The target is a thioredoxin-like fold domain-containing protein from Planctomycetota.

Target sequence: MIIEIFGKQDCKLCESAKKKITHFLQKWDVKGNVQVVFRDMETEEGAAEGDFFDVFEIPSVLLKEDRDSVVARWDGQAPPSDELQRRLCA

Starting antibody Fv, numbered sequentially along each chain: VH: DVQLQESGPGLVKPSQSLSLTCTVTGYSLTRNARWNWIRQFPGNKLEWMGYITRKGRIEYNPSLKSRISITRDTSKNQFFLQLNSVTTEDTATYYCAIFSISGNYWGQGTLVTVSA VL: DIVLTQSPTIMSVSPGEKVTLTCSASSSVIGSRMYWYQQKPGSSPKVWIYSASNLASGVPARFSGSGSGTSYSLTISSMEAEDAASYFCLQTEELPWTFGGGTKLELK

In silico complex, binder last:
Amino acid sequence: MIIEIFGKQDCKLCESAKKKITHFLQKWDVKGNVQVVFRDMETEEGAAEGDFFDVFEIPSVLLKEDRDSVVARWDGQAPPSDELQRRLCA
Amino acid sequence: DVQLQESGPGLVKPSQSLSLTCTVTGYSLTRNARWNWIRQFPGNKLEWMGYITRKGRIEYNPSLKSRISITRDTSKNQFFLQLNSVTTEDTATYYCAIFSISGNYWGQGTLVTVSA
Amino acid sequence: DIVLTQSPTIMSVSPGEKVTLTCSASSSVIGSRMYWYQQKPGSSPKVWIYSASNLASGVPARFSGSGSGTSYSLTISSMEAEDAASYFCLQTEELPWTFGGGTKLELK
């Protein structure tokens, strides 16, 4: 499982989303099973990834089984903790 | 540098159609963004009119839905506004704007006056 | 439609004073979907604050944005002459996207 977080380095909401997700992955003891990747939309690589997945807002969070398989997404906000828990801990 | 320029007739008669072109440089219409038309009335009230996306998805303000059309020509890097059956209440400055994560860019605006 | 209310319509402020402009929404708006624009006479609106609290490129550090839900604010820590302009909020929470009526900020 991969969690992709789209954002910018100076984005306060993006940093909050990153901290929230990291906190809950540690709390649920699933951090070893989930790769968290931050995509900086100010880089060529991050912008290209965001274009491919139609990211219009930051933060946006994609839950992926692999590089191309999106199983859930949350645009403009971090995932609600109960939704993320259901998908990762079920 | 991203630049947007509105062009079209500055004077339109009531009951006719208003047609505007937005010409964009420095940002391709094939990139991920919302490509908007926004107008500002006398008295400074701003109204979002609609947008088109790179995949051709269109959203219109419901207040205009029966009269508005937004189209594009990606080969010319242009997008277009048509507003049918205009009245004097459609007199406004018309802006095109790119709303993207990399930035929010507006044209200089073009005044369209609807008058007999 | 989400109605954004900006009050007062005109605000006069002395140089160096703290300024707080408010934008009240008729229903909840997620912070990432709240924007502020500055507009000077004869010019187009310029994005000033995006995602409620992030300054656009080139915006002086004396500006800040805050808020959540139905209440958002733009603050200038110390008013300068160049800050005199009209300020508009925009929500992109739901269609149609709507702007506030604006506050004209004047230097006293």
């Amino acid at each position: 499982m991969i969690i992709e977080i789209f954002g910018k380095q100076d984005c306060k909401l993006c940093e909050s989303a990153k901290k929230k997700i990291t906190h809950f992955l540690q709390k649920w003891d699933v951090k070893g099973n989930v790769q968290v990747v931050f995509r900086d939309m100010e880089t060529e690589e991050g912008a290209a990834e965001g274009d491919f997945f139609d990211v219009f807002e930051i933060p946006s969070v994609l839950l992926k089984e692999d590089r191309d398989s999106v199983v859930a997404r949350w645009d403009g906000q971090a995932p609600p903790s109960d939704e993320l828990q259901r998908r990762l801990c079920a | 540098d991203v630049q947007l320029q509105e062009s079209g007739p500055g004077l339109v008669k009531p009951s006719q159609s208003l047609s505007l072109t937005c010409t964009v440089t420095g940002y391709s219409l094939t990139r991920n963004a919302r490509w908007n038309w926004i107008r500002q009335f006398p008295g400074n009230k701003l109204e979002w009119m609609g947008y088109i996306t790179r995949k051709g998805r269109i959203e219109y303000n419901p207040s205009l839905k029966s009269r508005i059309s937004i189209t594009r020509d990606t080969s010319k890097n242009q997008f277009f506004l048509q507003l049918n059956s205009v009245t004097t209440e459609d007199t406004a400055t018309y802006y095109c704007a790119i709303f993207s994560i990399s930035g929010n860019y507006w044209g200089q605006g073009t005044l369209v006056t609807v008058s007999a | 439609d989400i109605v954004l209310t900006q009050s007062p319509t005109i605000m006069s402020v002395s140089p160096g004073e703290k300024v707080t402009l408010t934008c009240s929404a008729s229903s909840s708006v997620i912070g990432s979907r709240m924007y502020w624009y500055q507009q000077k006479p004869g010019s187009s609106p310029k994005v000033w604050i995006y995602s409620a609290s992030n300054l656009a490129s080139g915006v002086p550090a004396r500006f800040s944005g805050s808020g959540s839900g139905t209440s958002y604010s733009l603050t200038i820590s110390s008013m300068e002459a160049e800050d005199a302009a009209s300020y508009f909020c925009l929500q992109t929470e739901e269609l149609p996207w709507t702007f506030g009526g604006g506050t004209k900020l004047e230097l006293k």

All structures and binding outcomes here are predicted by computation, not measured.

## Design 1

Heavy-chain Arg54→Tyr replaces a residue that hydrogen-bonds to target Asp51 and forms a salt bridge with Asp54. Light-chain Ser32→Ala and Asn54→Ser remove hydrogen bonds to the target backbone at Gly76 and Lys12. If you make these swaps, predicted binding goes down. No reliable pose emerges, but losing several polar links is a plausible cause. The starting antibody remains the working design.

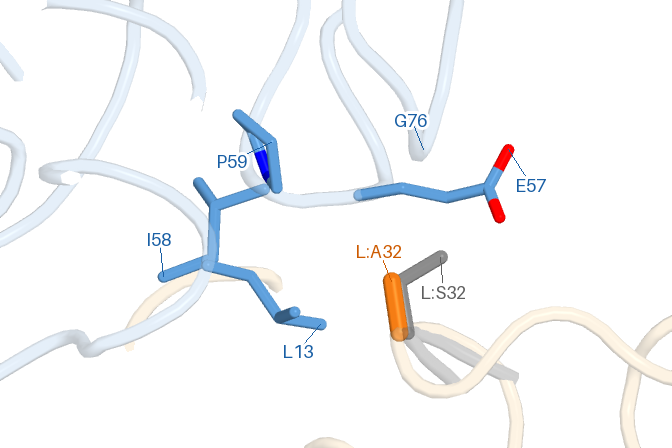
Light-chain Ser32→Ala overlaid on the earlier pose near target Gly76, with the old side chain gray, the new one orange and target residues blue. Dashes in these pictures mark polar contacts in a single prediction; the discussion ignores those that don't recur across predictions.

## Design 2

Heavy-chain Asn32→Asp alters a contact with target Asp51, Asp54 and Phe56, and Ile101→Val shortens a side chain lying against Met41 and Val55 through Ile58. Light-chain Gly31→Lys sits at the edge of target Leu13. The modeled combination appears to impair binding severely. The pose is uncertain, though an aspartate placed beside two target aspartates would likely be repelled.

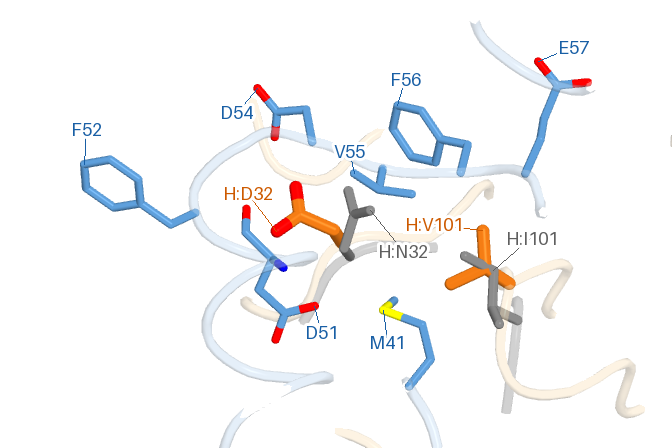
Heavy-chain Ile101→Val and Asn32→Asp overlaid on the earlier pose, with target Met41, Asp51, Asp54 and Phe56.

## Design 3

Heavy-chain Asn32→Phe removes an amide from a residue that hydrogen-bonds to the backbone of target Val55. Light-chain Ser32→Asn faces target Gly76, and Arg33→Asn replaces the salt-bridge partner of Glu57. Binding is expected to fall far below that of the working design. No pose is dependable, but neither phenylalanine's hydrogen bonding nor asparagine's charge can stand in for what is removed: each has none to offer from its side chain.

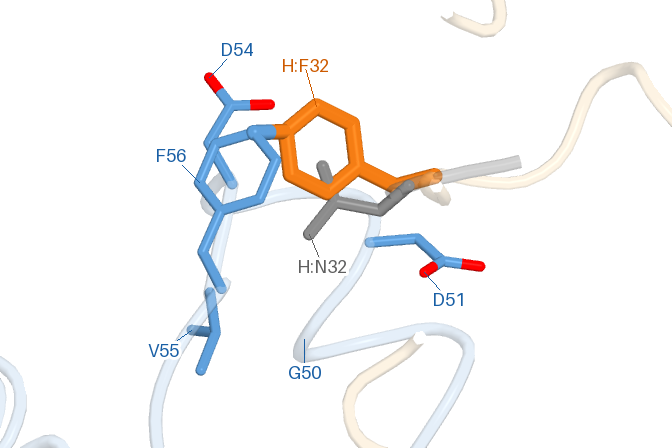
Heavy-chain Asn32→Phe near target Asp51, Asp54, Val55 and Phe56.

## Design 4

Heavy-chain Arg34→Val shortens a side chain resting on target Phe56. Light-chain Tyr50→Phe, in the framework, grazes target Lys8 and Asp10, while Asn54→Met replaces the link to Lys12. In this variant, the predicted association is much weaker. Its geometry is unresolved, although valine may be too short to cover Phe56.

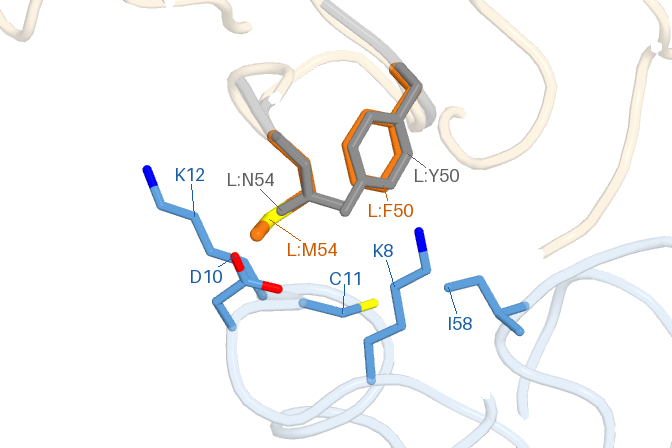
Light-chain Asn54→Met and Tyr50→Phe overlaid on the earlier pose, with target Lys8, Asp10 and Lys12.

## Design 5

Heavy-chain Arg34→His and Arg54→Tyr replace the arginines at target Phe56 and at Asp51 and Asp54, respectively. Light-chain Ser51→Lys lies just within reach of target Leu13 and Ile58. Owing to these swaps, the modeled complex weakens. With no trustworthy pose, one possible reason is the loss of positive charge near an acidic patch.

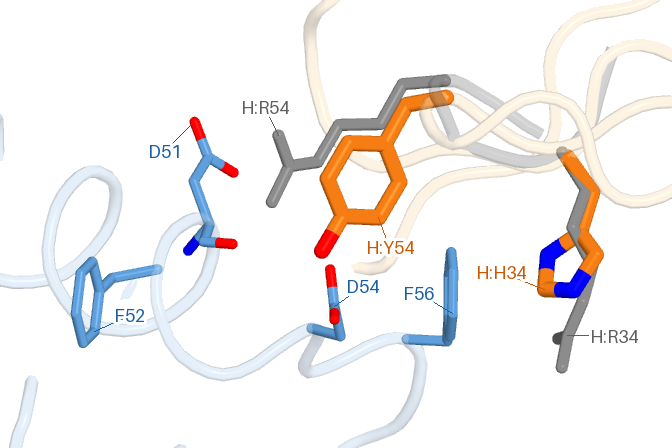
Heavy-chain Arg54→Tyr and Arg34→His overlaid on the earlier pose, with target Asp51, Asp54 and Phe56.

## Design 6

Heavy-chain Lys55→Arg keeps the charge that pairs with target Asp54. Light-chain Ser32→His enlarges the residue against target Gly76, and Arg33→Ala removes the side chain that engages Glu57 and the Asp75 backbone. The predicted effect is a large impairment. The antibody cannot be placed reliably, but this second loss involving light-chain Arg33 suggests that its salt bridge matters.

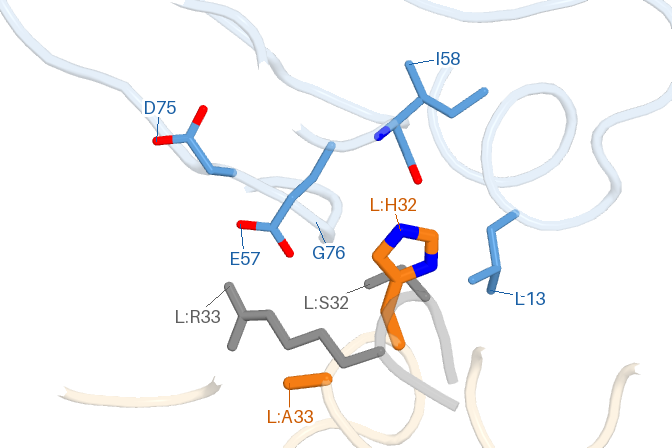
Light-chain Ser32→His and Arg33→Ala near target Glu57, Asp75 and Gly76.

## Design 7

Heavy-chain Arg34→Lys changes the contact with target Phe56, and Ile101→Asn puts a polar group against Met41, Val55 and Ile58. Light-chain Tyr50→Phe removes a hydroxyl near target Lys8. If you make these swaps, computed binding drops sharply. No firm pose is found, but burying an amide among nonpolar side chains is probably costly.

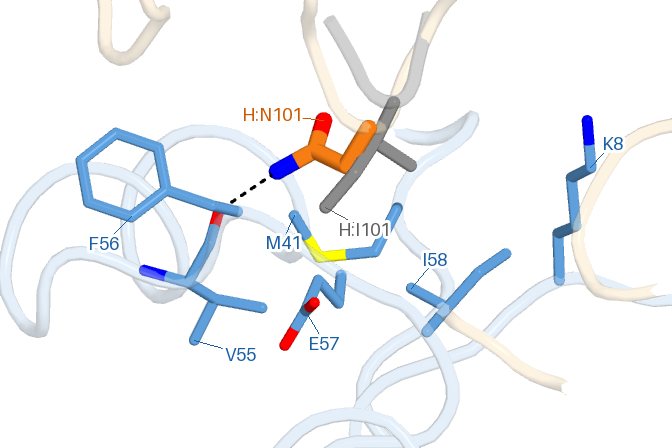
Heavy-chain Ile101→Asn with target Met41, Val55, Phe56 and Ile58.

## Design 8

Heavy-chain Arg54→Asn removes the charge facing target Asp54. Light-chain Ser32→Leu adds bulk at target Gly76, and Ser53→Glu adds an acid where serine brushes Lys12. In the model, these swaps appear to impair binding greatly. The pose is again doubtful, so a lost salt bridge and crowding at Gly76 are only candidate explanations.

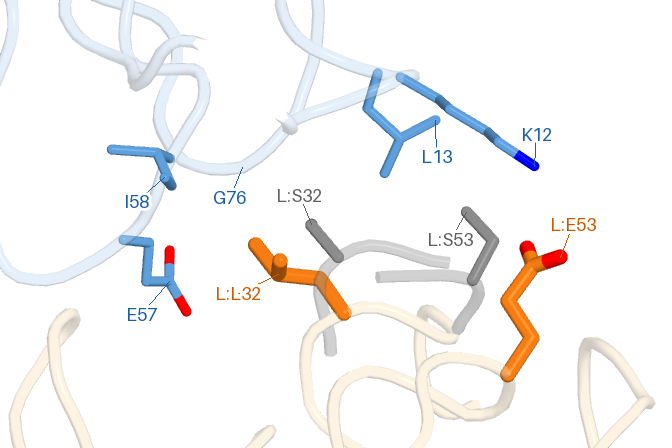
Light-chain Ser32→Leu and Ser53→Glu near target Lys12, Leu13 and Gly76.

## Design 9

Heavy-chain Arg34→Ala strips away most of the side chain on target Phe56. Light-chain Ile30→Trp and Ser32→Ala change the contacts with target Gln77 and Gly76. Binding is expected to decrease steeply relative to the working design. No convincing pose results; uncovering Phe56 or fitting a bulky indole beside Gln77 could be responsible.

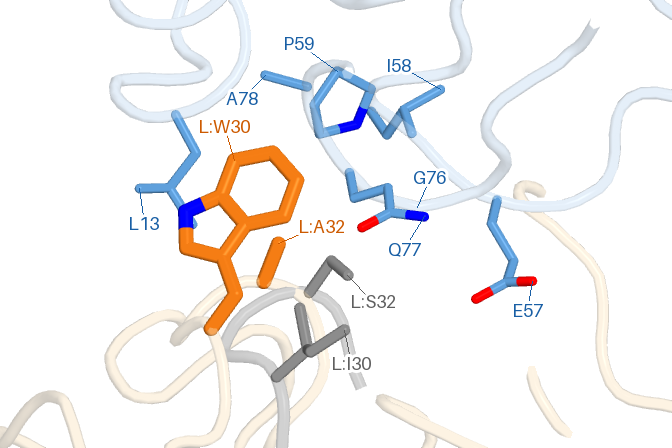
Light-chain Ile30→Trp and Ser32→Ala near target Gly76 and Gln77.

## Design 10

Heavy-chain Ile101→Trp enlarges the residue against target Met41 and Val55 through Ile58. Light-chain Gly31→Pro sits at the fringe of target Leu13, and Ser32→Ala removes the hydroxyl at Gly76. In this variant, the predicted association is stronger, and it becomes the working design.

Heavy-chain Trp101 reaches target Glu42 and makes a backbone hydrogen bond with Phe56. Light-chain Pro31 now rests on target Leu13, while Ala32 stays against Gly76. Added nonpolar contact, and perhaps a stiffer loop, seem to outweigh the lost hydrogen bonds to target Gly76 and Lys12. Since Ser32→Ala also appears in designs 1 and 9, those losses need not be its doing.

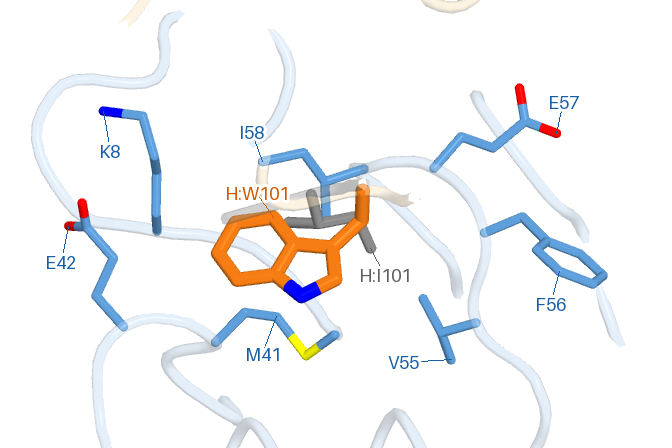
Heavy-chain Ile101→Trp with target Lys8, Met41, Glu42, Phe56 and Ile58.

## Design 11

Heavy-chain Asn32→Lys replaces the hydrogen-bond partner of target Val55. Light-chain Ser51→Ala lies near target Leu13 and Ile58, and Asn54→Glu near Lys8, Asp10 and Cys11, all faint contacts. Owing to these swaps, the predicted complex weakens.

Light-chain Glu54 gains a salt bridge to target Lys8 and a hydrogen bond to Lys12, while Ala51 changes little. Heavy-chain Lys32 loses the bond to target Val55 without forming a salt bridge to either nearby aspartate. A well-placed amide may be worth more there than a complementary charge.

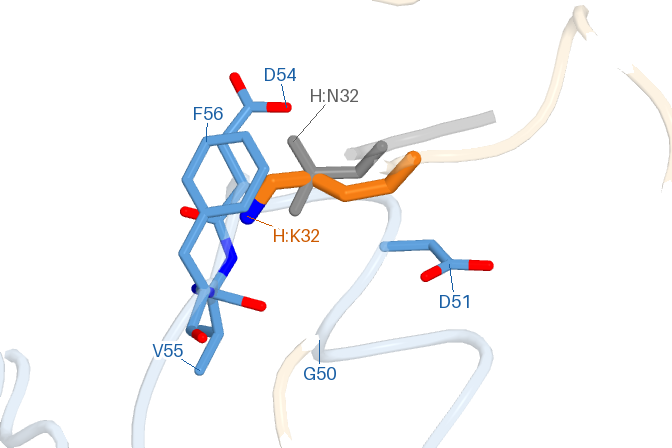
Heavy-chain Asn32→Lys near target Asp51, Asp54, Val55 and Phe56.

## Design 12

Heavy-chain Trp101→Val shrinks the residue spanning target Met41 and Ile58, and Ser102→Leu enlarges a neighbor with no stable contact. Light-chain Ser51→Phe places a ring where serine skims target Leu13 and Ile58. The prediction is a probable improvement, and all three swaps enter the working design.

Heavy-chain Val101 still touches target Met41 and Ile58, and Leu102 covers Met41 and Glu42. Light-chain Phe51 meets target Cys11, Leu13 and Ile58, while Tyr50 gains a hydrogen bond to Lys8. Spreading nonpolar contact over three residues may fit better than relying on one large ring. Valine, part of the loss in design 2, is evidently acceptable in this company.

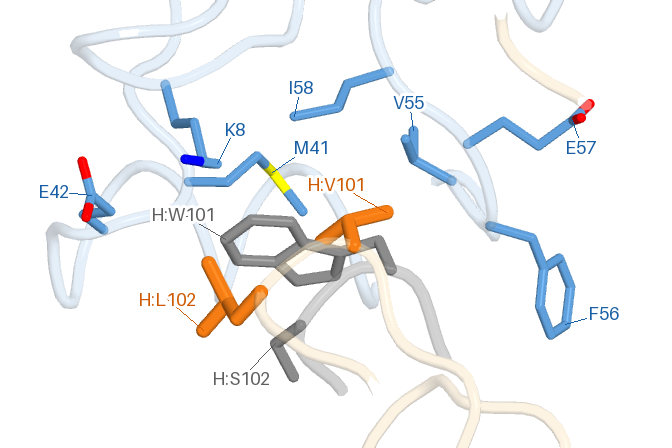
Heavy-chain Trp101→Val and Ser102→Leu with target Met41, Glu42, Phe56 and Ile58.

## Design 13

Light-chain Pro31→Gly and Phe51→Ser restore the original residues at target Leu13 and Ile58, while Arg33→Tyr replaces the partner of Glu57. If you make these swaps, predicted binding goes down markedly.

Light-chain Gly31 loses its contact and Ser51 hardly reaches the target. Tyr33 keeps the hydrogen bond to target Asp75 but cannot form a salt bridge. Heavy-chain Arg34 takes over the pairing with target Glu57, apparently too little to offset these losses.

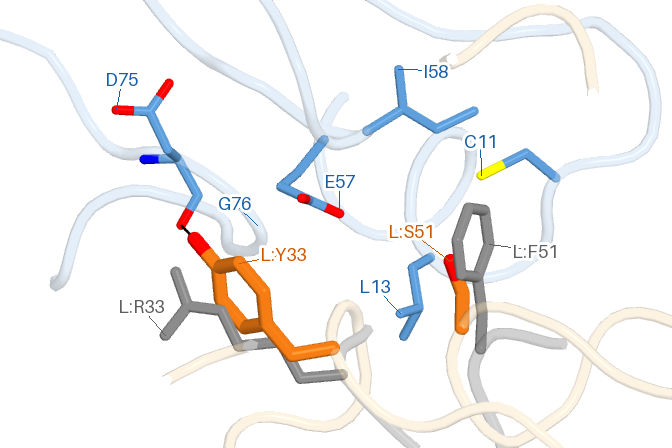
Light-chain Arg33→Tyr and Phe51→Ser with target Leu13, Glu57, Ile58 and Asp75.

## Design 14

Heavy-chain Arg34→Glu reverses the charge beside target Phe56. Light-chain Tyr50→Gly removes the partner of target Lys8, and Asn54→Thr replaces a residue now bonded to the backbone at Asp10 and Lys12. As modeled, the combination appears to impair binding.

Heavy-chain Glu34 only grazes target Phe56, light-chain Gly50 makes no lasting contact, and Thr54 loses both hydrogen bonds. Each site gives something up, so the cost may be shared.

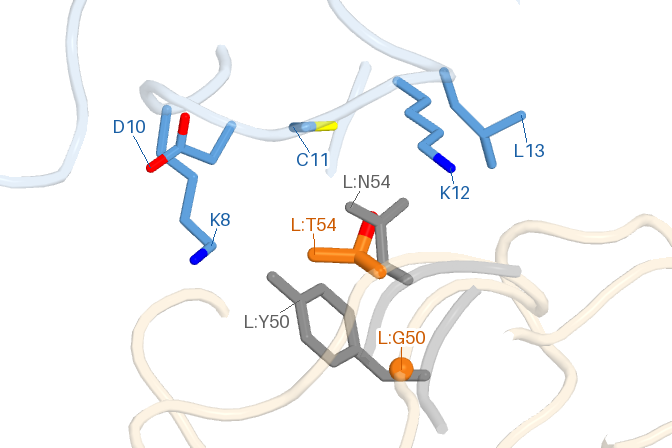
Light-chain Asn54→Thr and Tyr50→Gly near target Lys8, Asp10 and Lys12.

## Design 15

Heavy-chain Arg54→Ser shortens the link to target Asp51 and Asp54. Light-chain Ile30→Leu reshapes the contact with target Gly76 and Gln77, and Phe51→Ser removes the ring at Cys11, Leu13 and Ile58. Binding is expected to decrease relative to the working design.

Heavy-chain Ser54 falls out of contact. Light-chain Leu30 retains only target Gln77, and Ser51 leaves the nonpolar patch mostly uncovered. The missing salt bridge and ring are the likeliest causes.

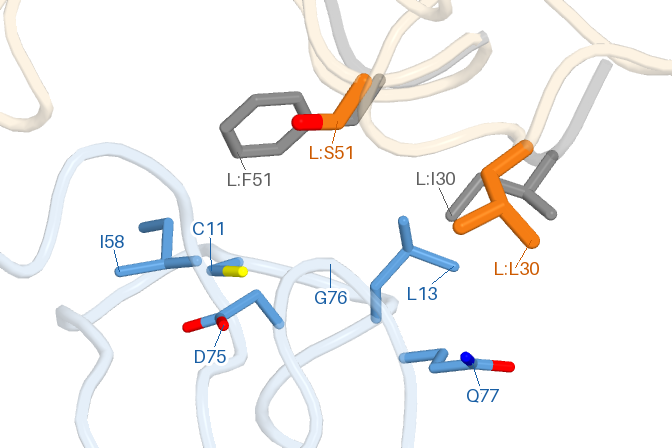
Light-chain Ile30→Leu and Phe51→Ser with target Leu13, Ile58, Gly76 and Gln77.

## Design 16

Heavy-chain Arg34→Tyr sets an aromatic residue against target Phe56. Light-chain Ile30→Leu alters the contact with target Gly76 and Gln77, and Tyr50→Ser removes the ring that lies against Lys8 and hydrogen-bonds to it. In this variant, the computed association is stronger, making it the working design.

Heavy-chain Tyr34 stays on target Phe56, whereas light-chain Leu30 loosens and Ser50 loses contact. Packing one ring against another may be favorable, but the contacts alone do not explain the gain.

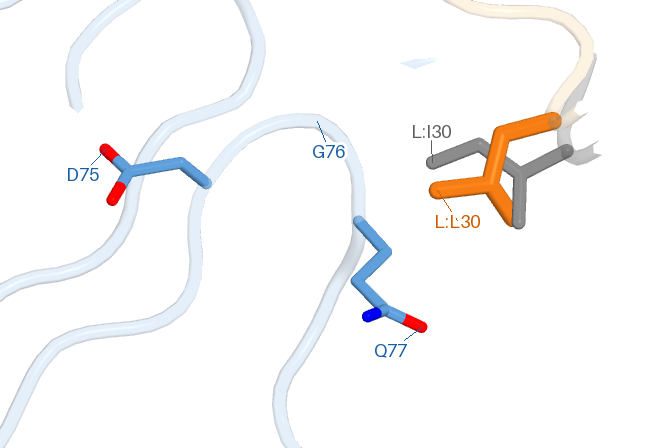
Light-chain Ile30→Leu beside target Asp75, Gly76 and Gln77.

## Design 17

Heavy-chain Arg54→Lys keeps a positive charge at target Asp51 and Asp54. Light-chain Phe51→Val shrinks the residue on target Ile58, and Asn54→Asp changes one now only loosely near Lys8 and Asp10 through Lys12. Owing to these swaps, the modeled complex weakens.

Heavy-chain Lys54 holds the hydrogen bond to target Asp51 but loses the salt bridge. Light-chain Val51 trades target Ile58 for Leu13, and Asp54 gains contacts with Cys11 and Lys12. Arginine's forked tip may be needed to engage both target aspartates at once.

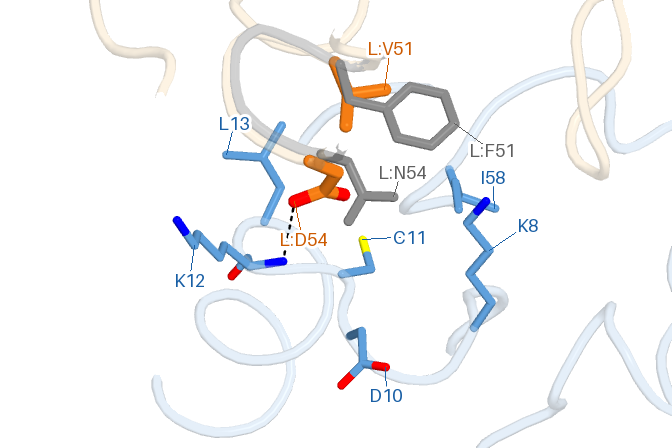
Light-chain Asn54→Asp and Phe51→Val with target Cys11, Lys12, Leu13 and Ile58.

## Design 18

Heavy-chain Tyr34→Gln removes the ring on target Phe56, and Leu102→Tyr enlarges the residue on Met41 and Glu42. Light-chain Phe51→Leu alters the contact with target Ile58. The prediction is a probable impairment.

Heavy-chain Gln34 scarcely meets target Phe56. Tyr102 adds hydrogen bonds to target Ala47 and Asp51, but heavy-chain Arg31 and Asn32 each lose a contact with that aspartate. Light-chain Leu51 keeps target Ile58. The new bonds seem not to repay the displaced contacts and poorer cover of Phe56.

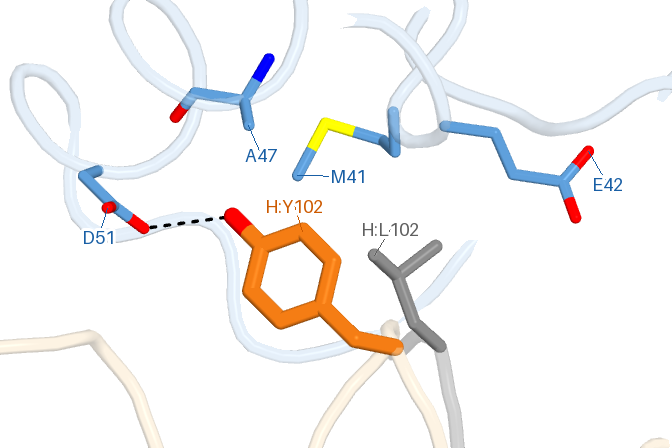
Heavy-chain Leu102→Tyr with target Met41, Glu42, Ala47 and Asp51.

## What the target favors

Design 16 is the best overall, with a confidently modeled interface and much stronger predicted binding than the start. It carries heavy-chain Tyr34, Val101 and Leu102, and light-chain Leu30, Pro31, Ala32, Ser50 and Phe51.

Final sequence: VH: DVQLQESGPGLVKPSQSLSLTCTVTGYSLTRNAYWNWIRQFPGNKLEWMGYITRKGRIEYNPSLKSRISITRDTSKNQFFLQLNSVTTEDTATYYCAIFSVLGNYWGQGTLVTVSA VL: DIVLTQSPTIMSVSPGEKVTLTCSASSSVLPARMYWYQQKPGSSPKVWISFASNLASGVPARFSGSGSGTSYSLTISSMEAEDAASYFCLQTEELPWTFGGGTKLELK

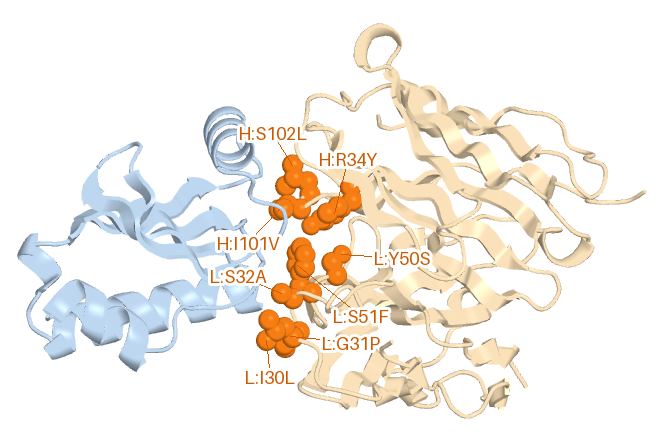
The final complex, with the target pale blue, the antibody pale orange and side chains that differ from the start as orange spheres.

Because the swaps come in groups, each position's role is an inference. The predictions favor positive partners for the target's acids: heavy-chain Arg31 at Asp51, heavy-chain Arg54 and Lys55 at Asp54, and light-chain Arg33 at Glu57. They also favor heavy-chain Asn32, whose small amide suits the backbone at target Val55.

Nonpolar contact carries the rest. Heavy-chain Tyr34 and Thr53 cover target Phe56, and Val101 and Leu102 cover Met41. Light-chain Phe51 meets target Ile58, Pro31 meets Leu13, and the small Ala32 fits against Gly76.

The predictions argue against replacing heavy-chain Arg54 or light-chain Arg33, putting acids at heavy-chain 32 or 34, making heavy-chain 101 polar, enlarging light-chain 32, or shrinking light-chain Phe51. Extra polar bonds at the rim do not appear to compensate for disturbing these central contacts.